The target was a YdhG-like domain-containing protein from Bacteroidota, possibly a single domain of the full protein. The site lay across several of its strands and neighbouring loops, together with its N-terminal segment.

Target sequence: MAELKTKPENVDIKAFIDALPDEQRDDCNYLLKTMQKITGEKPEFWTGGMIGFGRYTYQGKTCSGEWFPLGFSPRKNYLSIYLLGYIDESDPLLTNLGKFKAGKGCLNIKRLSDIDKPVLEQIIKNNNKK

Starting nanobody: EVQLQASGGGFVQPGGSLRLSCAASGSTDDINLVGWFRQAPGKEREFVSAIGWGVGDYSYYADSVKGRFTISRDNSKNTVYLQMNSLRAEDTATYYCAPSLDLDRPGRFDYWGQGTQVTVSS

All structures and outcomes were computed, so each change in binding is a prediction rather than a measurement. Residues are numbered sequentially along each chain, not by an antibody scheme.

At the start, the nanobody's CDR1 lay against target G48, R75 and N77, CDR2 against F16, F45 and nearby loops, and CDR3 against W67 and the N-terminal segment, which framework residues also touched. Each variant was compared with the template, the best design up to that point.

## Variant 1: G107L

With G107L in CDR3, predicted affinity was higher. The glycine had offered only a backbone hydrogen bond to target L4. In a shifted pose, the leucine gave up that bond, packed against target T6, T47, C63 and W67, and formed a backbone hydrogen bond with target Y58. Its nonpolar side chain probably buried surface that glycine could not reach. This variant became the template.

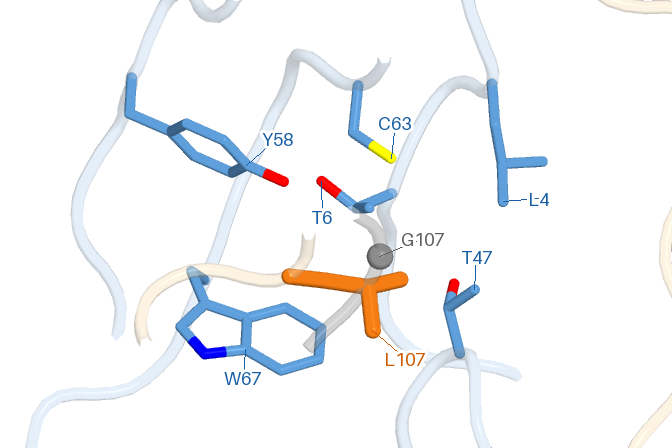
G107L (old side chain gray, new orange) among target residues in blue, including T6, T47, C63 and W67, with the old binder overlaid on the new pose. These views use one predicted model apiece and draw its polar contacts as dashes; the discussion ignores those that don't recur across predictions.

## Variant 2: L103G and D104Q

The CDR3 pair L103G and D104Q outperformed the template in silico. The leucine had only grazed target G103, K104 and C106, and the aspartate had no stable contact. Their replacements touched the target only lightly, but the pose moved, and binder V55 gained packing on target P74 and R75. Shedding bulk or charge may have let the nanobody settle better. Both mutations were carried forward.

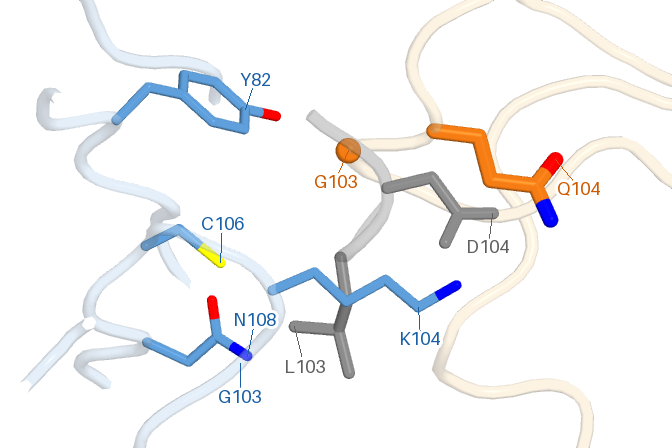
L103G and D104Q near target Y82, K104 and C106.

## Variant 3: Y58H and R108Y

Combining Y58H in CDR2 with R108Y in CDR3 lowered predicted affinity. The binder's tyrosine had packed against target F16, F45, G48 and G49 and hydrogen-bonded to R75 and the G48 backbone. The smaller histidine lost F16 and both bonds. R108Y removed a positive charge near target K104 but made no lasting contact, and any relief of repulsion was apparently outweighed.

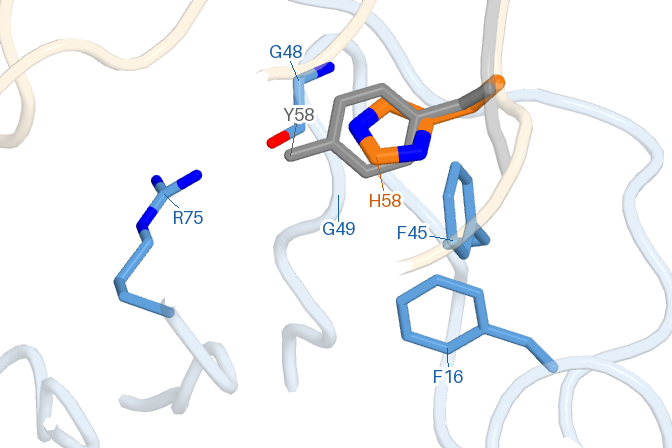
Y58H beside target F16, F45, G48, G49 and R75.

## Variant 4: L33G and D102E

The variant with L33G in CDR1 and D102E in CDR3 was expected to be a much weaker binder. In the template, binder L33 rested on target G48, while binder D102 formed a salt bridge with R75 and hydrogen bonds with Y78, S80 and Y82. The variant could not be placed reliably on the target, so its contacts offered no explanation.

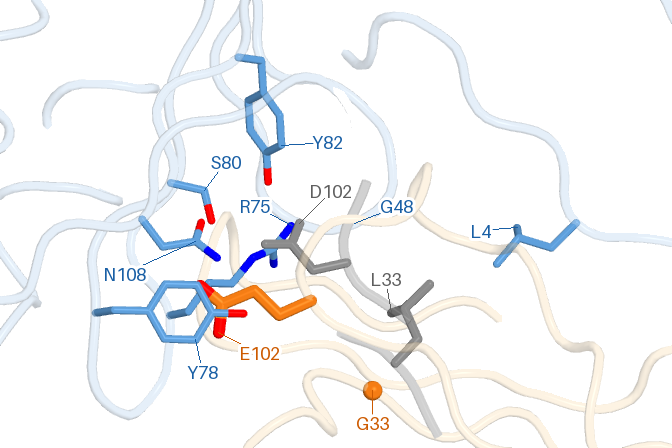
L33G and D102E overlaid on the template's pose, near target G48, R75, Y78, S80 and Y82.

## Variant 5: R105W and F109V

Together, R105W and F109V in CDR3 had a strongly negative predicted effect. The arginine had hydrogen-bonded to target Y56 and lain against target Y58 and W67. Tryptophan packed on T6, M50 and W67 but lost the bond. Valine gave up the phenylalanine's packing on target L4 and merely brushed A2. Either loss could have contributed.

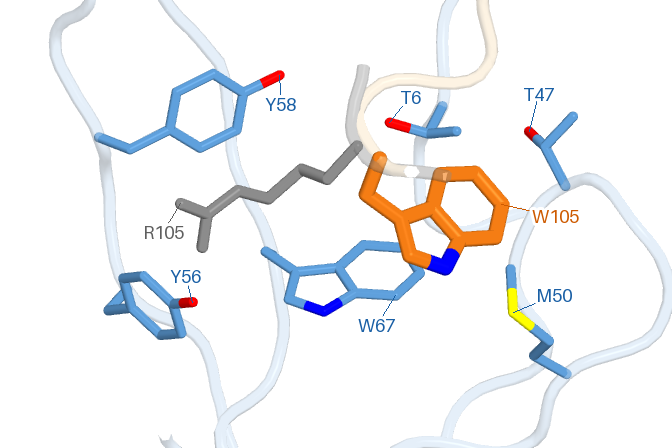
R105W with target T6, M50, Y56, Y58 and W67.

## Variant 6: G54E and G56V

With G54E and G56V in CDR2, the nanobody was predicted to bind more weakly. Both glycines had only skimmed the target, whereas the glutamate packed on target K76 and the valine on F16 and G49. However, the pose shifted, binder Y58 lost F16, and binder D29 lost its hydrogen bond to N77. The new contacts seemed to come at the expense of existing ones.

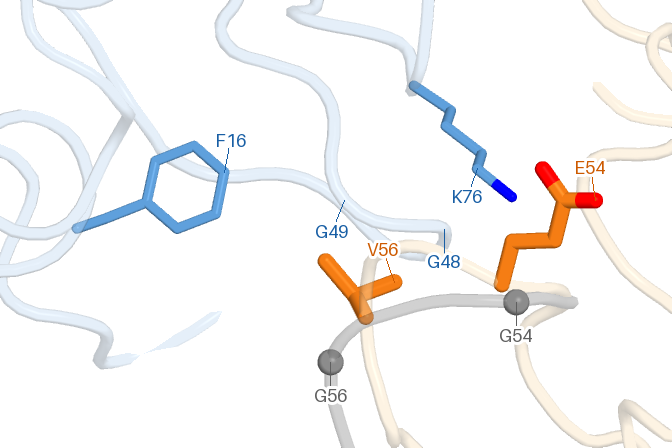
G54E and G56V near target F16, G49 and K76, with the old binder overlaid on the new pose.

## Variant 7: N32T and L101F

N32T in CDR1 and L101F in CDR3 gave a variant predicted to bind more tightly. The asparagine had packed against and hydrogen-bonded to target G48 and R75, while threonine kept only the packing on R75. Neither residue at position 101 made a stable target contact. Binder L107, which now rested on target L4, also gained K5, but the contacts did not clearly explain the improvement. The template took on both mutations.

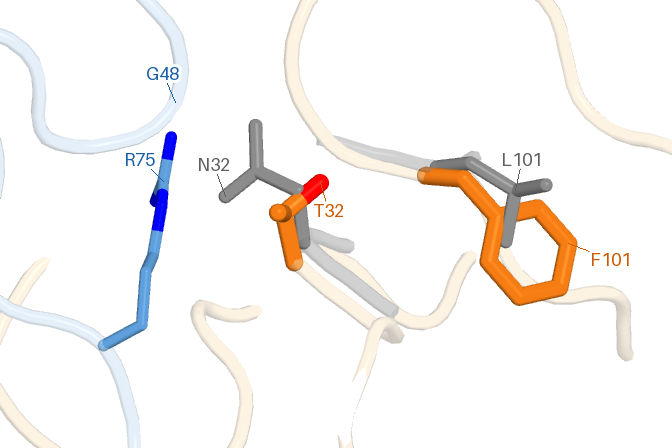
N32T and L101F, with target G48 and R75.

## Variant 8: Y58V and L107S

Predicted affinity was far lower with Y58V in CDR2 and L107S in CDR3. As the pose moved, valine lay against target E9, abandoning the tyrosine's site around F16, F45 and G48. Serine touched target Y58 in place of the leucine's partners, L4 and K5. Shrinking both side chains probably removed support from two parts of the interface at once.

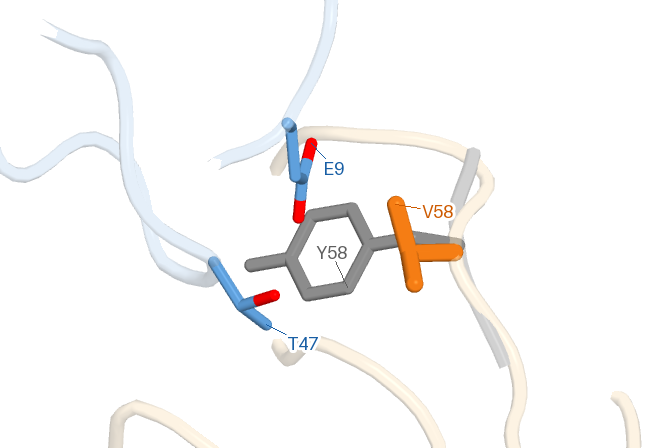
Y58V near target E9 and T47, with the old binder overlaid on the new pose.

## Variant 9: L33M and G103L

The pairing of L33M in CDR1 and G103L in CDR3 greatly underperformed in silico. Methionine preserved the packing on target G48. The restored leucine at 103 met target C106, where glycine had only brushed Y82. The pose shifted, and binder Y60 lost its hydrogen bond to target E9. Bulk at 103 may have displaced the nanobody, though the methionine could also have contributed.

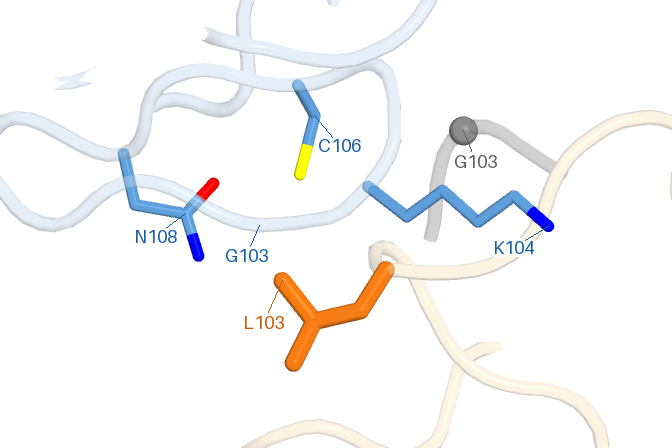
G103L near target K104, C106 and N108, with the old binder overlaid on the new pose.

## Variant 10: L33Y

L33Y in CDR1 was expected to make a far weaker binder. The tyrosine packed on target L4 and T47 instead of G48, and in the altered pose binder T32 lost R75 and binder V55 lost P74. The ring was probably too large for the leucine's place against the G48 loop.

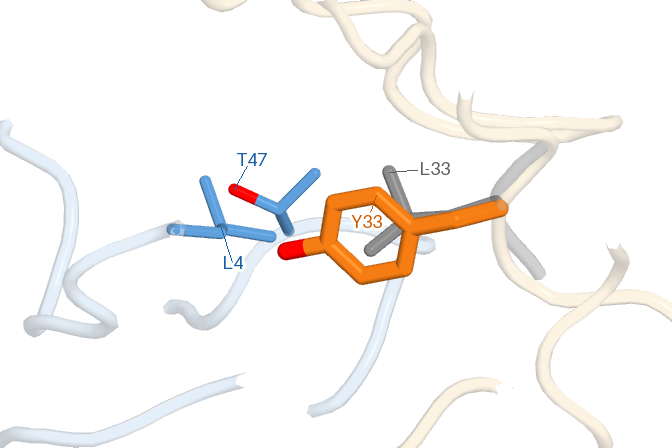
L33Y against target L4 and T47, with the old binder overlaid on the new pose.

## Variant 11: D29F and F109I

For D29F in CDR1 with F109I in CDR3, the predicted effect was strongly negative. Phenylalanine could not reproduce the aspartate's side-chain hydrogen bond to target N77, although a backbone bond to Y78 appeared. Isoleucine lost the packing on target L4 and only grazed M1 and A2. The pose also moved, drawing binder Y58 away from target F16 and F45, so the cost could not be assigned to one mutation.

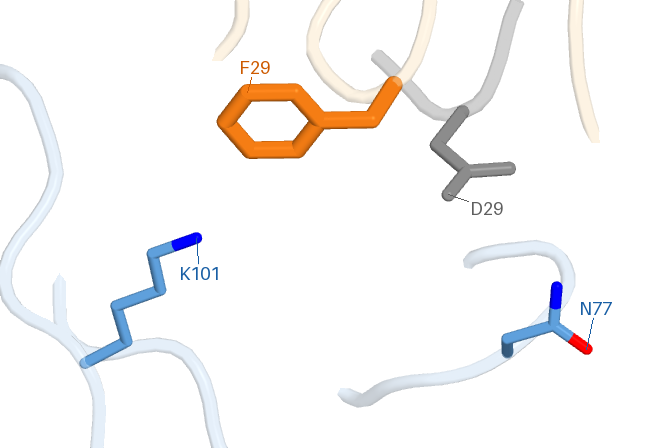
D29F with target N77 and K101.

## Variant 12: D102E and L107H

D102E and L107H in CDR3 left predicted affinity about the same. Glutamate retained the salt bridge to target R75 and the hydrogen bonds to Y78 and Y82, but only packed on S80. Histidine traded the leucine's packing on target L4 and K5 for T6, T47, G48 and M50, with hydrogen bonds to the L4 and T47 backbones. Both appeared tolerable in this combination, which cast suspicion on L33G in variant 4. The template was unchanged.

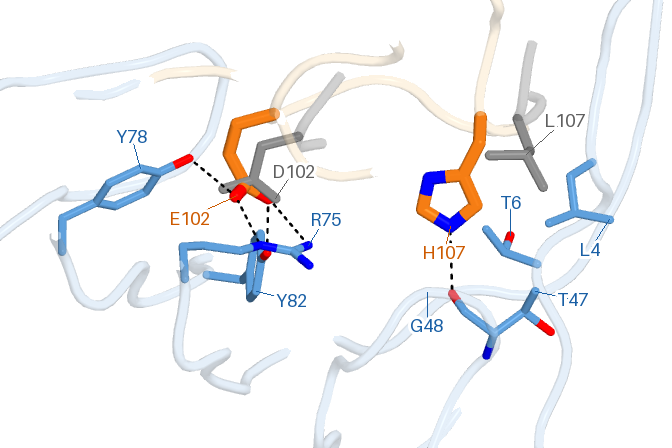
D102E and L107H with target L4, T6, T47, R75, Y78 and Y82.

## Variant 13: G56H and L107K

With G56H in CDR2 and L107K in CDR3, the nanobody was predicted to bind far more weakly. The glycine had lightly touched target F16 and L20, and the leucine had packed on L4 and K5. No trustworthy pose emerged. Crowding at 56 or a positive charge near target K5 were possible causes, but neither could be confirmed.

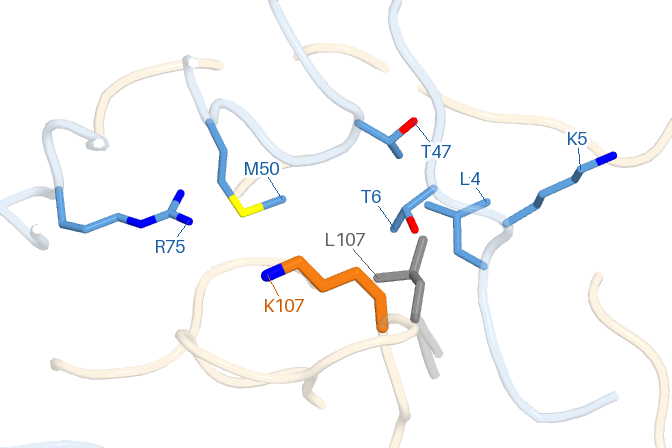
L107K with target L4, K5, T6, T47 and M50.

## Variant 14: R105G

R105G in CDR3 underperformed in silico. The hydrogen bond to target Y56 and the packing on target Y58 disappeared, only a faint contact with W67 remained, and the pose shifted. Arginine probably suited this aromatic patch because it could both lie along the rings and donate a hydrogen bond.

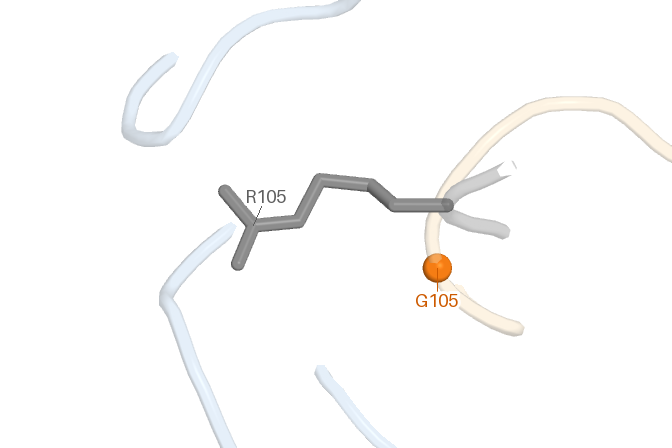
R105G, with the old binder overlaid on the new pose and no target residue close enough to be drawn.

## Variant 15: T32D and G103F

T32D in CDR1 together with G103F in CDR3 sharply lowered predicted affinity. Despite its complementary charge, the aspartate only grazed target R75, on which threonine had packed. Phenylalanine reached well beyond the glycine to pack on target M50, R75 and Y82. Meanwhile the pose shifted, and binder D102 lost its salt bridge to R75 and its hydrogen bond to Y78. The ring may have intruded on that polar network.

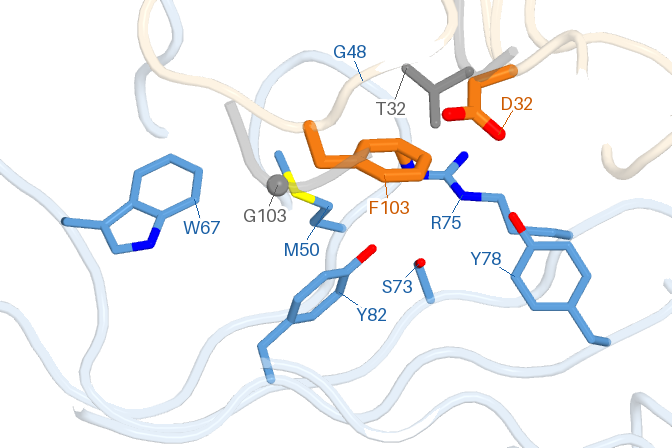
T32D and G103F with target M50, R75, Y78 and Y82.

## Variant 16: Y58T

Y58T in CDR2 was expected to give a weaker binder. In a shifted pose, threonine merely brushed target E9, losing the packing on F16, F45, G48 and G49 and the hydrogen bond to the G48 backbone. Like the histidine and valine before it, it apparently lacked the reach to do both of the tyrosine's jobs.

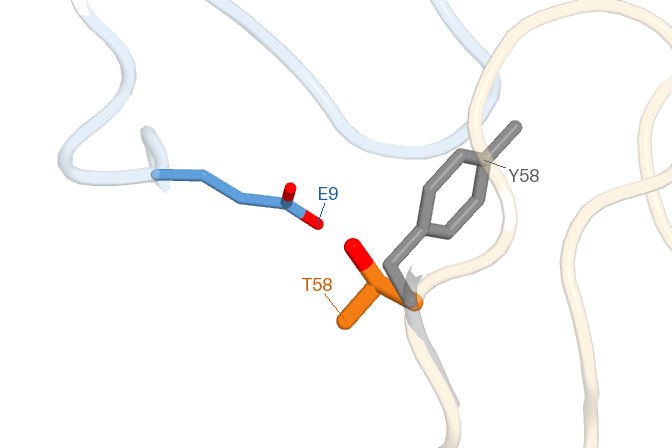
Y58T near target E9, with the old binder overlaid on the new pose.

## Variant 17: G103E

The predicted effect of G103E in CDR3 was large and negative. Glycine had lightly touched target Y82, whereas glutamate found no stable partner, and binder Y60 lost its hydrogen bond to target E9. Taken with the leucine and phenylalanine variants, this suggested little room for a large side chain here. An unpaired charge beside binder D102 may have added to the cost.

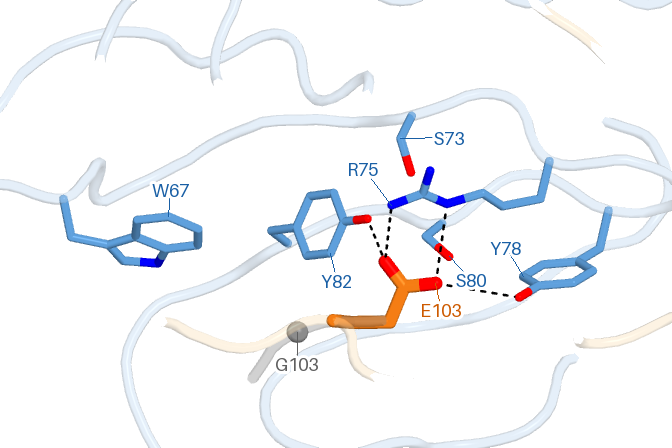
G103E near target W67, R75, Y78, S80 and Y82.

## Variant 18: L107S

With L107S alone in CDR3, predicted affinity was much lower. Serine still packed on target L4 and made backbone hydrogen bonds to L4 and T6, but it lost K5. Binder F47 also lost target M1, and binder V55 lost P74. As with the original glycine, backbone bonding seemed a poor substitute for a larger side chain.

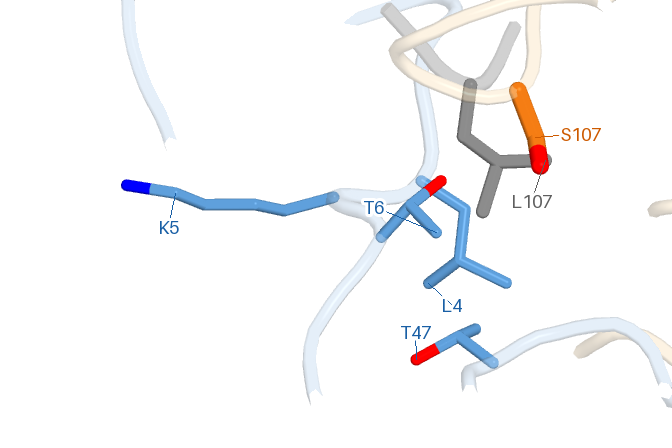
L107S with target L4, K5, T6 and T47.

## The final design

Variant 7 was the best overall, carrying N32T, L101F, L103G, D104Q and G107L. It had a confidently modelled interface and was predicted to bind far more tightly than the starting nanobody.

Final sequence: EVQLQASGGGFVQPGGSLRLSCAASGSTDDITLVGWFRQAPGKEREFVSAIGWGVGDYSYYADSVKGRFTISRDNSKNTVYLQMNSLRAEDTATYYCAPSFDGQRPLRFDYWGQGTQVTVSS

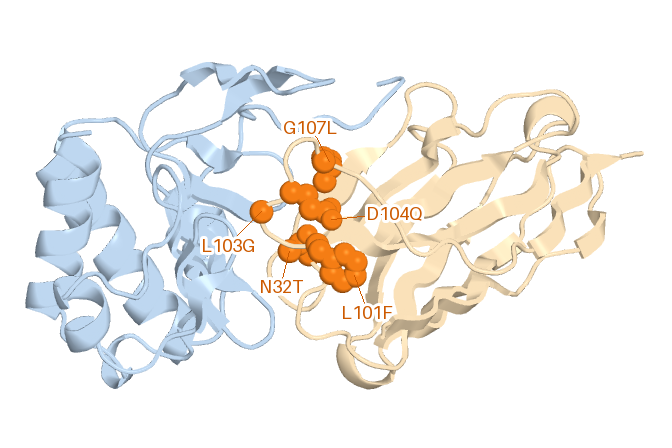
The final complex, with the target in pale blue, the binder in pale orange and the side chains that differ from the start as orange spheres.

## What the target asked of a binder

The predictions favored four binder side chains, each supported by a single mutation: leucine at 107 against the target's N-terminal segment, tyrosine at 58 spanning target F16, F45 and the G48 loop, arginine at 105 on target Y56, Y58 and W67, and leucine rather than tyrosine at 33 against target G48. They also favored glycine at 103, next to an acidic residue at 102 that engaged target R75, Y78 and Y82. Binder D29 on target N77, F109 on L4 and the framework's Y60 on E9 added to the modelled interface, though none was tested alone.

The changes to avoid, on these predictions, were shrinking 58, 105 or 107, placing a large or acidic side chain at 103, and putting an aromatic ring at 33. Adding side chains at the CDR2 glycines also fared poorly, although only paired mutations were tried. New local contacts were often a poor bargain when the nanobody lost established ones elsewhere.